Scientist: The starting design is an antibody Fv against a bacterial mitomycin resistance protein. How does it sit?

Target: MNPAKVDRARLHRLEDLPNIGKACAADLRLIGITTPAQLTGRDPYELYDLLCVATATRQDPCMIDVFVSIVRFMDGGPSQPWWAYTAERKARQAAQRQPSAR

Starting design: VH: EVQLVQSGAEVKKPGESLKISCKGSGYSSVVPLVGWVRQMPGKGLEWMGFINMYFGDTNYAPSFQGQVTISADKSISTAYLQWSSLKASDTAMYYCARYRRGDKDSSSFSWGQGTLVTVSS VL: DIQMTQSPSSLSASVGDRVTITCRASQSIDDDLAWYQQKPGKAPKLLIYAADNLESGVPSRFSGSGSGTDFTLTISSLQPEDFATYYCQQLDDWPYTFGQGTKVEIK

Backbone model:
């Protein structure tokens, strides 16, 4: 759903979540997520890794940003477009490649 | 293709406990979404609930919440359906099913062969 | 929960007949509907997914149509092996409910 149209009081389907369309809902079902409530407290990077395993395919990194957006929304955060989280992901990935700079 | 192999038929008396199993086998051991379907004699199919095999969380259909326990042992790719105290009305065929992703992001299920549970005095 | 209503609950037909089974959802499920065939003592067999897509290995005499709330399974020329019970299932929202079934019997 368009993040601007999301209504926290009317969450039933996976597609009621921000940034989630038919394809992303199918991805979530493939990794065993059938309701929005199942996202509370999850690690979006672990969800991404599980999706890559379940599909035997390296998924688009933007899928991490989508998963961050829905997990944080379900943890009480605002409804945001997935690209709001891209800089954070890239910073984390850069830190992992250069652990000596810690 | 993952095959689902269920435990054998059971004949039980009311008040007894029971745990039946559904094991995934084949090329992939990762089957994150597995669920159970009841079919009472001469009746239709009823969705009981799911388990996420990786995280272990469950989602029960409302009419089955508190009536059965769904569990898993992911180390052996096995899901379970359990009753603490069987009733005659639990007499049914029980299928396990795993989620399948089809073409165009469609959803469907692959089915186990079924486990017949008979509960009678 | 999304209620799925099949019609008819049973029918009698002869080999060669055209058979039509309908399924109505209590709310829009877009095209998230599957059709199954079940024979006594066997697990359900997928025939149609996403309302109108034929599953691999299913004969072309089977077809599905519809979207939203009203869906149809058609068997264009009934064969002896098609006498079975047919179920629709919605996969739009948990719980993924089934229709009550349609028994197709020999006339």
């Amino acid at each position: 759903m368009n993040p601007a149209k999301v209504d926290r009081a009317r969450l039933h389907r996976l597609e009621d979540l921000p940034n989630i369309g038919k394809a992303c809902a199918a991805d979530l079902r493939l990794i065993g997520i059938t309701t929005p409530a199942q996202l509370t407290g999850r690690d979006p990077y672990e969800l991404y890794d599980l999706l890559c395993v379940a599909t035997a395919t390296r998924q688009d990194p933007c899928m991490i940003d989508v998963f961050v957006s829905i997990v944080r929304f379900m943890d009480g955060g605002p409804s945001q477009p997935w690209w709001a989280y891209t800089a954070e992901r890239k910073a984390r990935q850069a830190a992992q490649r250069q652990p000596s700079a810690r | 293709e993952v095959q689902l192999v269920q435990s054998g038929a059971e004949v039980k008396k009311p008040g007894e406990s029971l745990k039946i199993s559904c094991k995934g086998s084949g090329y992939s051991s990762v089957v994150p979404l597995v669920g159970w379907v009841r079919q009472m004699p001469g009746k239709g199919l009823e969705w009981m609930g799911f388990i996420n095999m990786y995280f272990g969380d469950t989602n029960y259909a409302p009419s089955f919440q508190g009536q059965v326990t769904i569990s898993a042992d992911k180390s052996i790719s096995t899901a379970y359906l359990q009753w603490s105290s069987l009733k005659a009305s639990d007499t049914a065929m029980y299928y396990c099913a795993r989620y399948r992703r089809g073409d165009k992001d469609s959803s469907s299920f692959s089915w186990g062969q079924g486990t017949l549970v008979t509960v009678s005095s | 929960d999304i209620q799925m209503t099949q019609s008819p609950s049973s029918l009698s037909a002869s080999v060669g007949d055209r058979v039509t089974i309908t399924c109505r959802a209590s709310q829009s499920i877009d095209d998230d509907l599957a059709w199954y065939q079940q024979k006594p003592g066997k697990a359900p067999k997928l025939l149609i997914y996403a309302a109108d897509n034929l599953e691999s290995g299913v004969p072309s005499r089977f077809s599905g149509s519809g979207s939203g709330t009203d869906f149809t399974l058609t068997i264009s020329s009934l064969q002896p092996e098609d006498f079975a019970t047919y179920y629709c299932q919605q996969l739009d929202d948990w719980p993924y409910t089934f229709g009550q079934g349609t028994k197709v019997e020999i006339k």

Colleague: All structures and binding effects here are computational predictions. Numbering is sequential along each chain; binder residues carry HC (heavy) or LC (light), target residues no prefix.

HC CDR3 lies along the helix bearing A26, D27 and L30. HC N52 hydrogen-bonds to the backbone of I31 and G32, HC Y54 and HC F55 cover E46 and L50 on another helix, and HC D57 engages Q38 and R42. Light-chain aspartates pair with R13 and K22.

Scientist: For the first trial, would HC L33V+Y99I+D105G with LC D92Y help or hurt?

Colleague: Hurt, by prediction. The smaller HC residues loosen contact with T34, L30 and A23, while LC Y92 trades a salt bridge to R13 for hydrogen bonds and packing. Lost heavy-chain coverage may explain the decline.

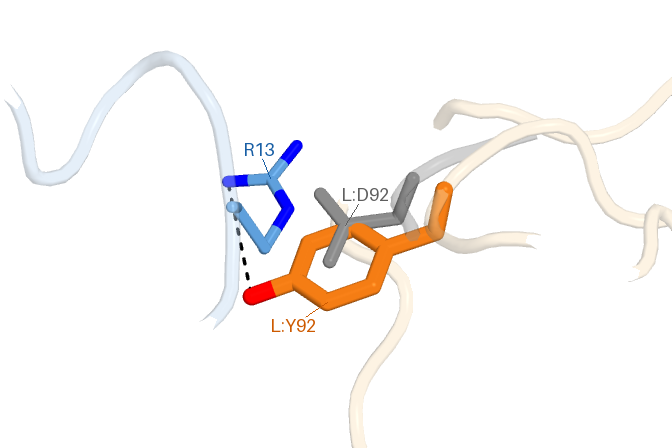
LC D92Y beside R13, with the old side chain gray, the new orange and target residues blue. Each close-up shows one of several predicted models, with close polar atoms joined by dashes; the description keeps to bonds found in a majority of the models.

Scientist: If you tried HC P32L+Y99I with LC W94D, what would you anticipate?

Colleague: A predicted improvement, making this the incumbent. The three positions keep their partners: I31, the R29/L30 pair, and T35, respectively. Leucine may suit the nonpolar I31 better than proline, but the contacts don't explain the gain.

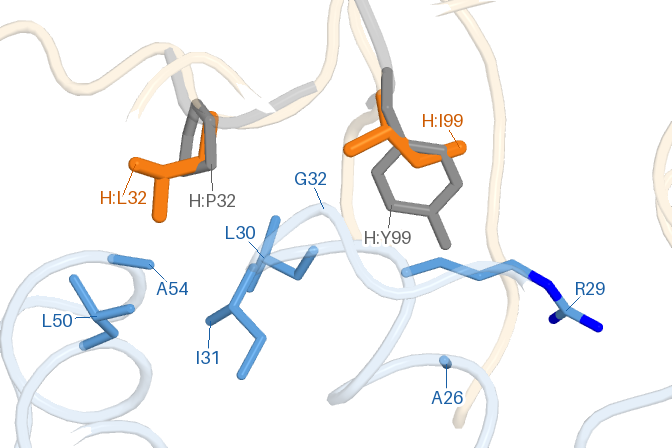
HC P32L+Y99I near R29, L30 and I31.

Scientist: How would HC F50I+Y54D with LC D92H+Y96W fare against that incumbent?

Colleague: Likely far worse, with no reliable placement. HC F50 and LC Y96 had rested against T34. HC Y54 had hydrogen-bonded to E46, which an aspartate might repel.

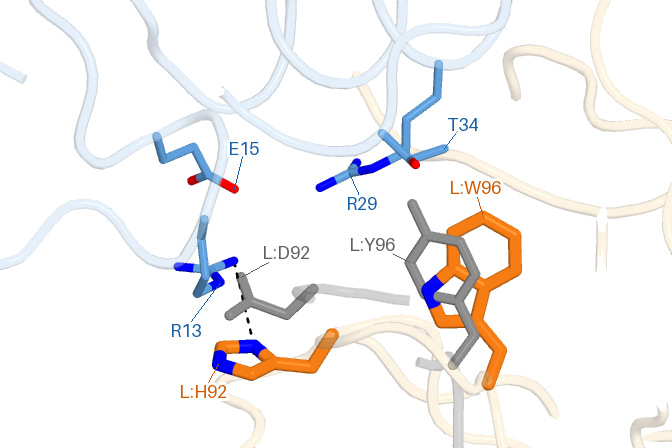
LC D92H+Y96W near R13, R29 and T34.

Scientist: Would HC D57S with LC D32S+D92Q help or hurt?

Colleague: Hurt badly, the prediction says. HC S57 loses the Q38 hydrogen bond and R42 salt bridge. The LC mutations remove like charges near E15 but sacrifice the R13 salt bridge. The lost pairings probably outweigh that relief.

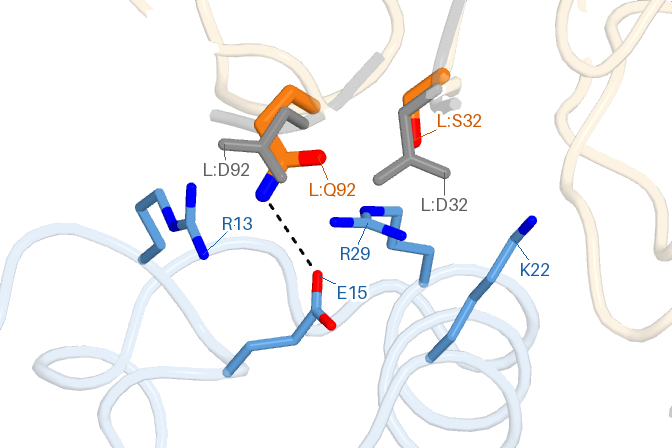
LC D92Q+D32S near R13, E15 and R29.

Scientist: What would you anticipate from HC V30T+L32K+L33F with LC D32N?

Colleague: A steep predicted decline, without a settled pose. Nonpolar contacts with V53 and I31 would now fall to threonine and charged lysine, and phenylalanine might crowd the G32 loop.

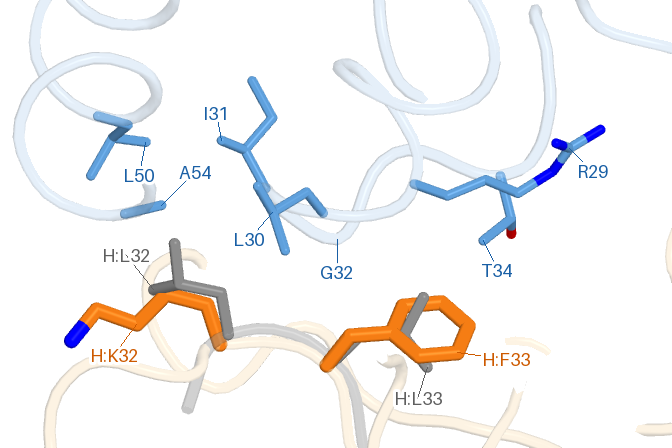
HC L32K+L33F overlaid on the earlier pose, near I31, G32 and T34.

Scientist: Were the binder to carry HC Y54T+S107R with LC D93G+Y96R, how would it fare?

Colleague: Likely far below the incumbent, and its position is uncertain. Threonine lacks the reach HC Y54 had toward E46 and L50, and added arginines could be repelled by R29.

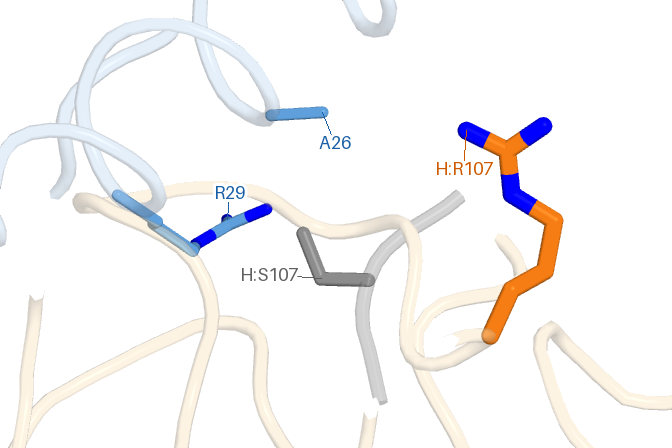
HC S107R overlaid on the earlier pose, near A26 and R29.

Scientist: Would HC L32Y+F50V+I99T+S107D help or hurt?

Colleague: It is predicted to hurt greatly, leaving no dependable pose. Shrinking HC F50 and HC I99 plausibly strips cover from T34, Q38 and L30, though the other mutations could contribute.

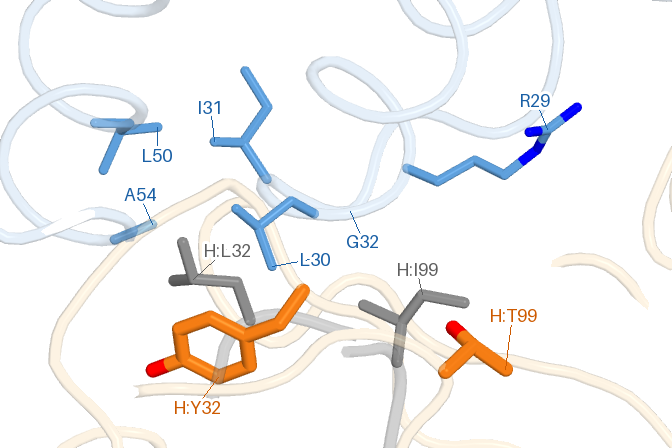
HC L32Y+I99T overlaid on the earlier pose, near R29, L30 and I31.

Scientist: And your expectation for HC F50T+Y54H+F55D with LC D93K?

Colleague: A large computed decline, with docking unresolved. HC F55 had nestled among R42, E46, L47 and L50. Aspartate would bring charge against those leucines and the acidic E46, probably a poor match.

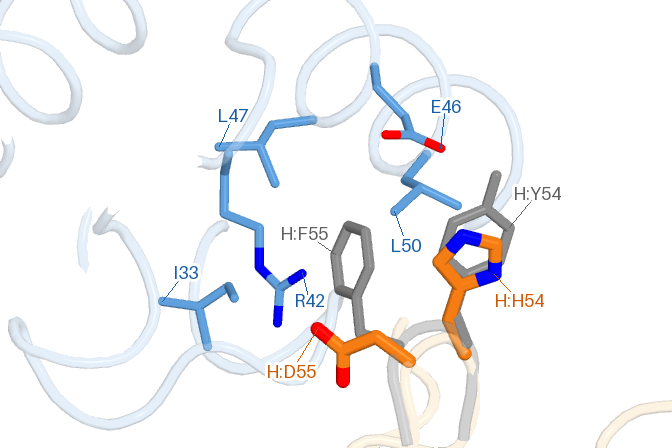
HC F55D+Y54H overlaid on the earlier pose, near E46, L47 and L50.

Scientist: How would HC F55A+I99T with LC Y96F compare?

Colleague: Likely much worse, again without a trustworthy pose. Alanine cannot fill the space beside L47 and L50, and threonine offers L30 less nonpolar surface. Either could matter.

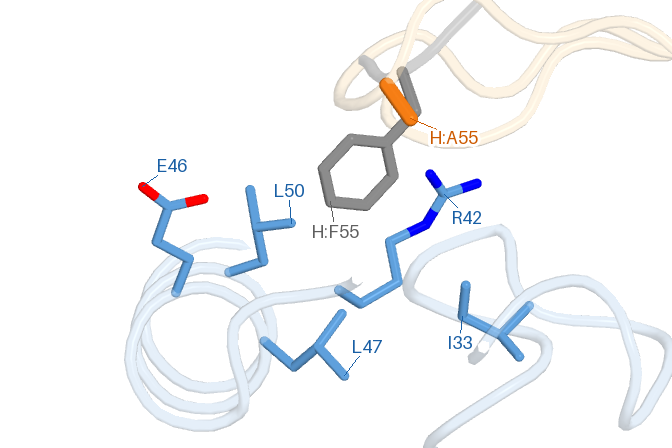
HC F55A near R42, E46, L47 and L50.

Scientist: Would HC V30R+L33I with LC Y96F help or hurt?

Colleague: Hurt considerably, as modelled. HC R30 only grazes V53, HC I33 keeps G32 but loses T34, and HC D57 loses its Q38 hydrogen bond. LC F96 still meets T34, so suspicion falls more on the heavy chain.

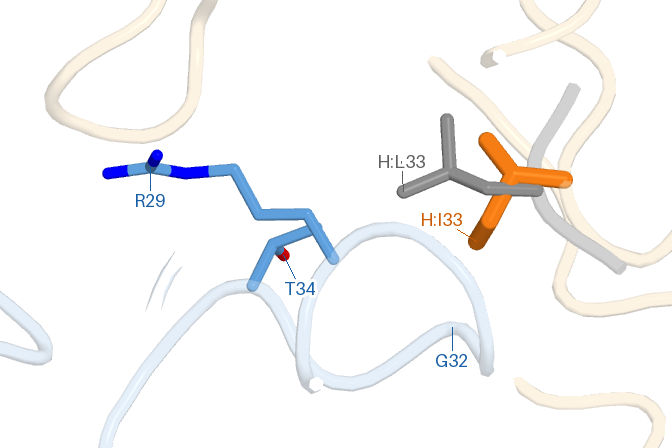
HC L33I near G32 and T34.

Scientist: What would you expect of HC F55M+D57G+R101H+S106R?

Colleague: A sharp predicted drop, with no clear binding mode. It removes the ring beside L47 and the side chains that salt-bridged R42 and D27, so several anchors probably fail together.

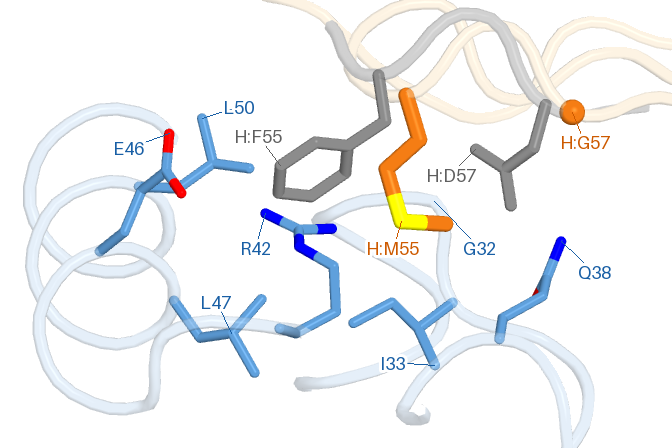
HC F55M+D57G near Q38, R42 and L47.

Scientist: How would HC L33T+I99L+R101P+D105G fare?

Colleague: Likely far behind the incumbent. HC L99 preserves contact with R29 and L30, but HC P101 cannot pair with D27, HC T33 loses T34, and HC G105 merely brushes K22 and A23. Keeping the nonpolar contact apparently cannot compensate.

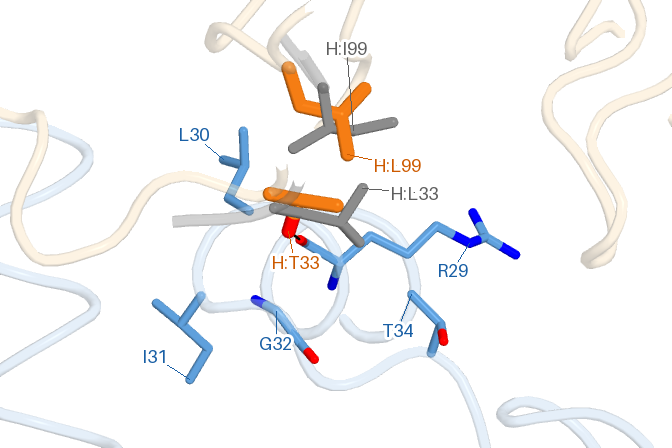
HC L33T+I99L near R29, L30 and G32.

Scientist: Would HC I99Y+S107L with LC D92Y help or hurt?

Colleague: Help, according to the prediction, so this becomes the incumbent. The restored HC Y99 keeps R29 and L30 and adds a hydrogen bond to the A26 backbone. HC L107 leans on R29, which serine scarcely reached. LC Y92 lies against R13, giving up the salt bridge but removing a negative charge near E15. That mutation also featured in the losing first trial, so its value may depend on its companions.

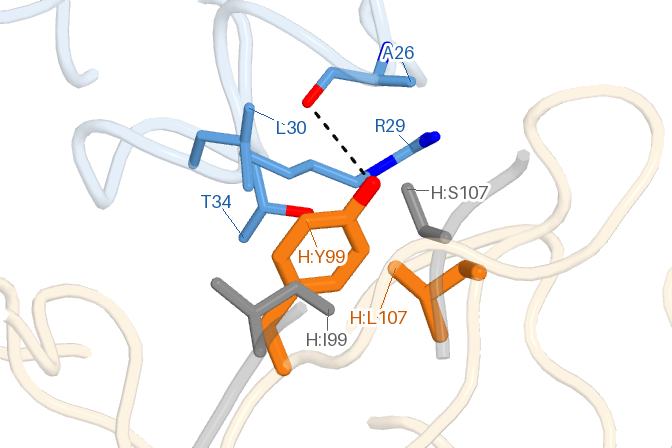
HC I99Y+S107L near A26, R29 and L30.

Scientist: If you tried HC L33Q+R100E+R101K+G102Q, what would you anticipate?

Colleague: A computed improvement, and it replaces the incumbent. HC Q33 gives up R29 and T34 but keeps G32 and hydrogen-bonds to the L30 backbone, near the helix end, where carbonyls often lack partners. HC K101 retains the D27 salt bridge and meets L30. HC E100 and HC Q102 contribute little contact. The glutamine and lysine look the likelier causes, though neither is isolated.

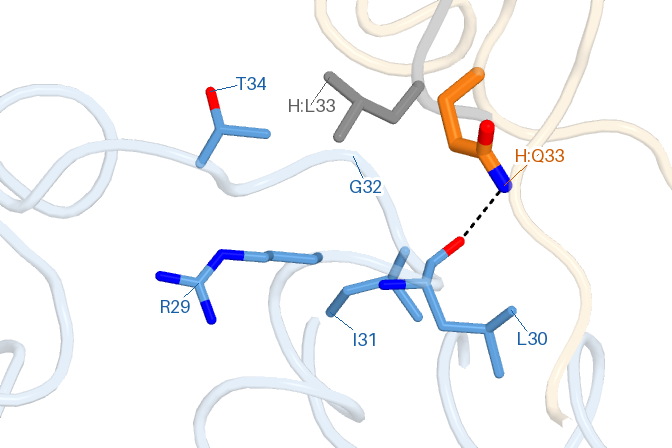
HC L33Q near L30, I31 and G32.

Scientist: How would HC L32I+F50Q+D57T fare against this incumbent?

Colleague: Likely far worse. HC I32 loses A54, HC Q50 leaves T34, and HC T57 forfeits the bonds to Q38 and R42. The pose shifts, and HC Q33 and HC N52 lose their backbone bonds to L30 and G32, suggesting these contacts depend on their neighbours.

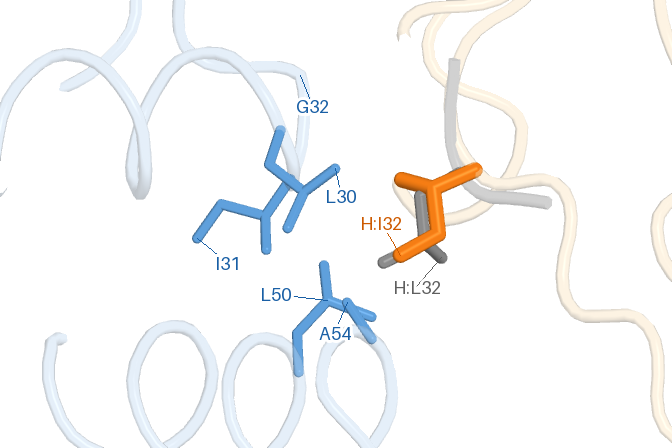
HC L32I near I31, L50 and A54.

Scientist: Would HC F55I+D105F+L107F help or hurt?

Colleague: Hurt severely, by prediction, with no credible pose. Isoleucine may not fill the hollow HC F55 occupied between I33 and L50. The new phenylalanines remove an acid beside K22 and might crowd A26 and R29.

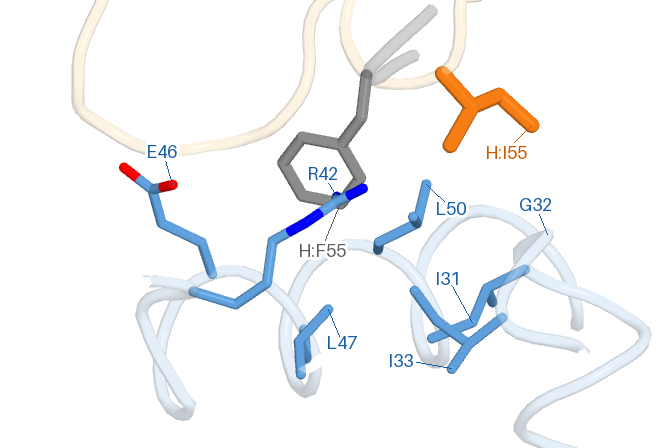
HC F55I near I33, R42, L47 and L50.

Scientist: Which design comes out best overall?

Colleague: The one carrying HC P32L+L33Q+R100E+R101K+G102Q+S107L and LC D92Y+W94D. It is predicted to be far better than the start, with a confidently modelled interface.

Final design: VH: EVQLVQSGAEVKKPGESLKISCKGSGYSSVVLQVGWVRQMPGKGLEWMGFINMYFGDTNYAPSFQGQVTISADKSISTAYLQWSSLKASDTAMYYCARYEKQDKDSLSFSWGQGTLVTVSS VL: DIQMTQSPSSLSASVGDRVTITCRASQSIDDDLAWYQQKPGKAPKLLIYAADNLESGVPSRFSGSGSGTDFTLTISSLQPEDFATYYCQQLYDDPYTFGQGTKVEIK

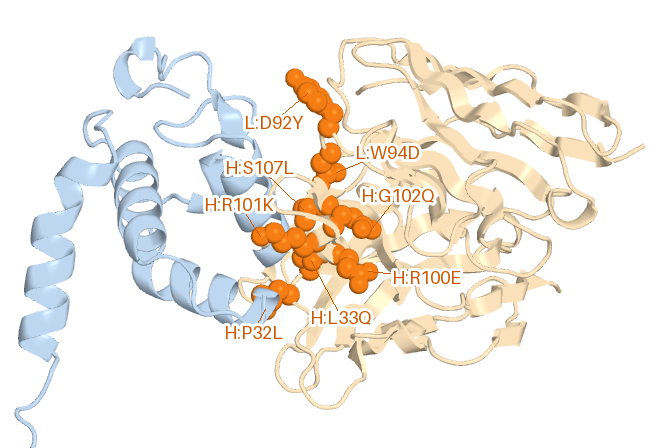
The whole final complex, target pale blue and binder pale orange, with side chains that differ from the start as orange spheres.

Scientist: So what does this target want from a binder?

Colleague: The predictions favor aromatics at HC 54 and HC 55 over E46, L47 and L50, phenylalanine at HC 50 against T34, and leucine at HC 32 spanning I31, L50 and A54. HC Y99 and HC L107 cover R29. Glutamine at HC 33 and asparagine at HC 52 supply hydrogen bonds to the backbone from L30 to G32.

They also favor matched charges: aspartate at HC 57 for R42 and Q38, a positive residue at HC 101 for D27, and aspartates at LC 31 and LC 32 for K22 and R13, with LC Y92 alongside R13.

Avoid shrinking the CDR2 aromatics, putting charge against the nonpolar patch, or dropping the R42 and D27 pairings. Every variant replacing HC F50, HC Y54, HC F55 or HC D57 is predicted to be far worse, although each carries other mutations too, so no single position's role is proven.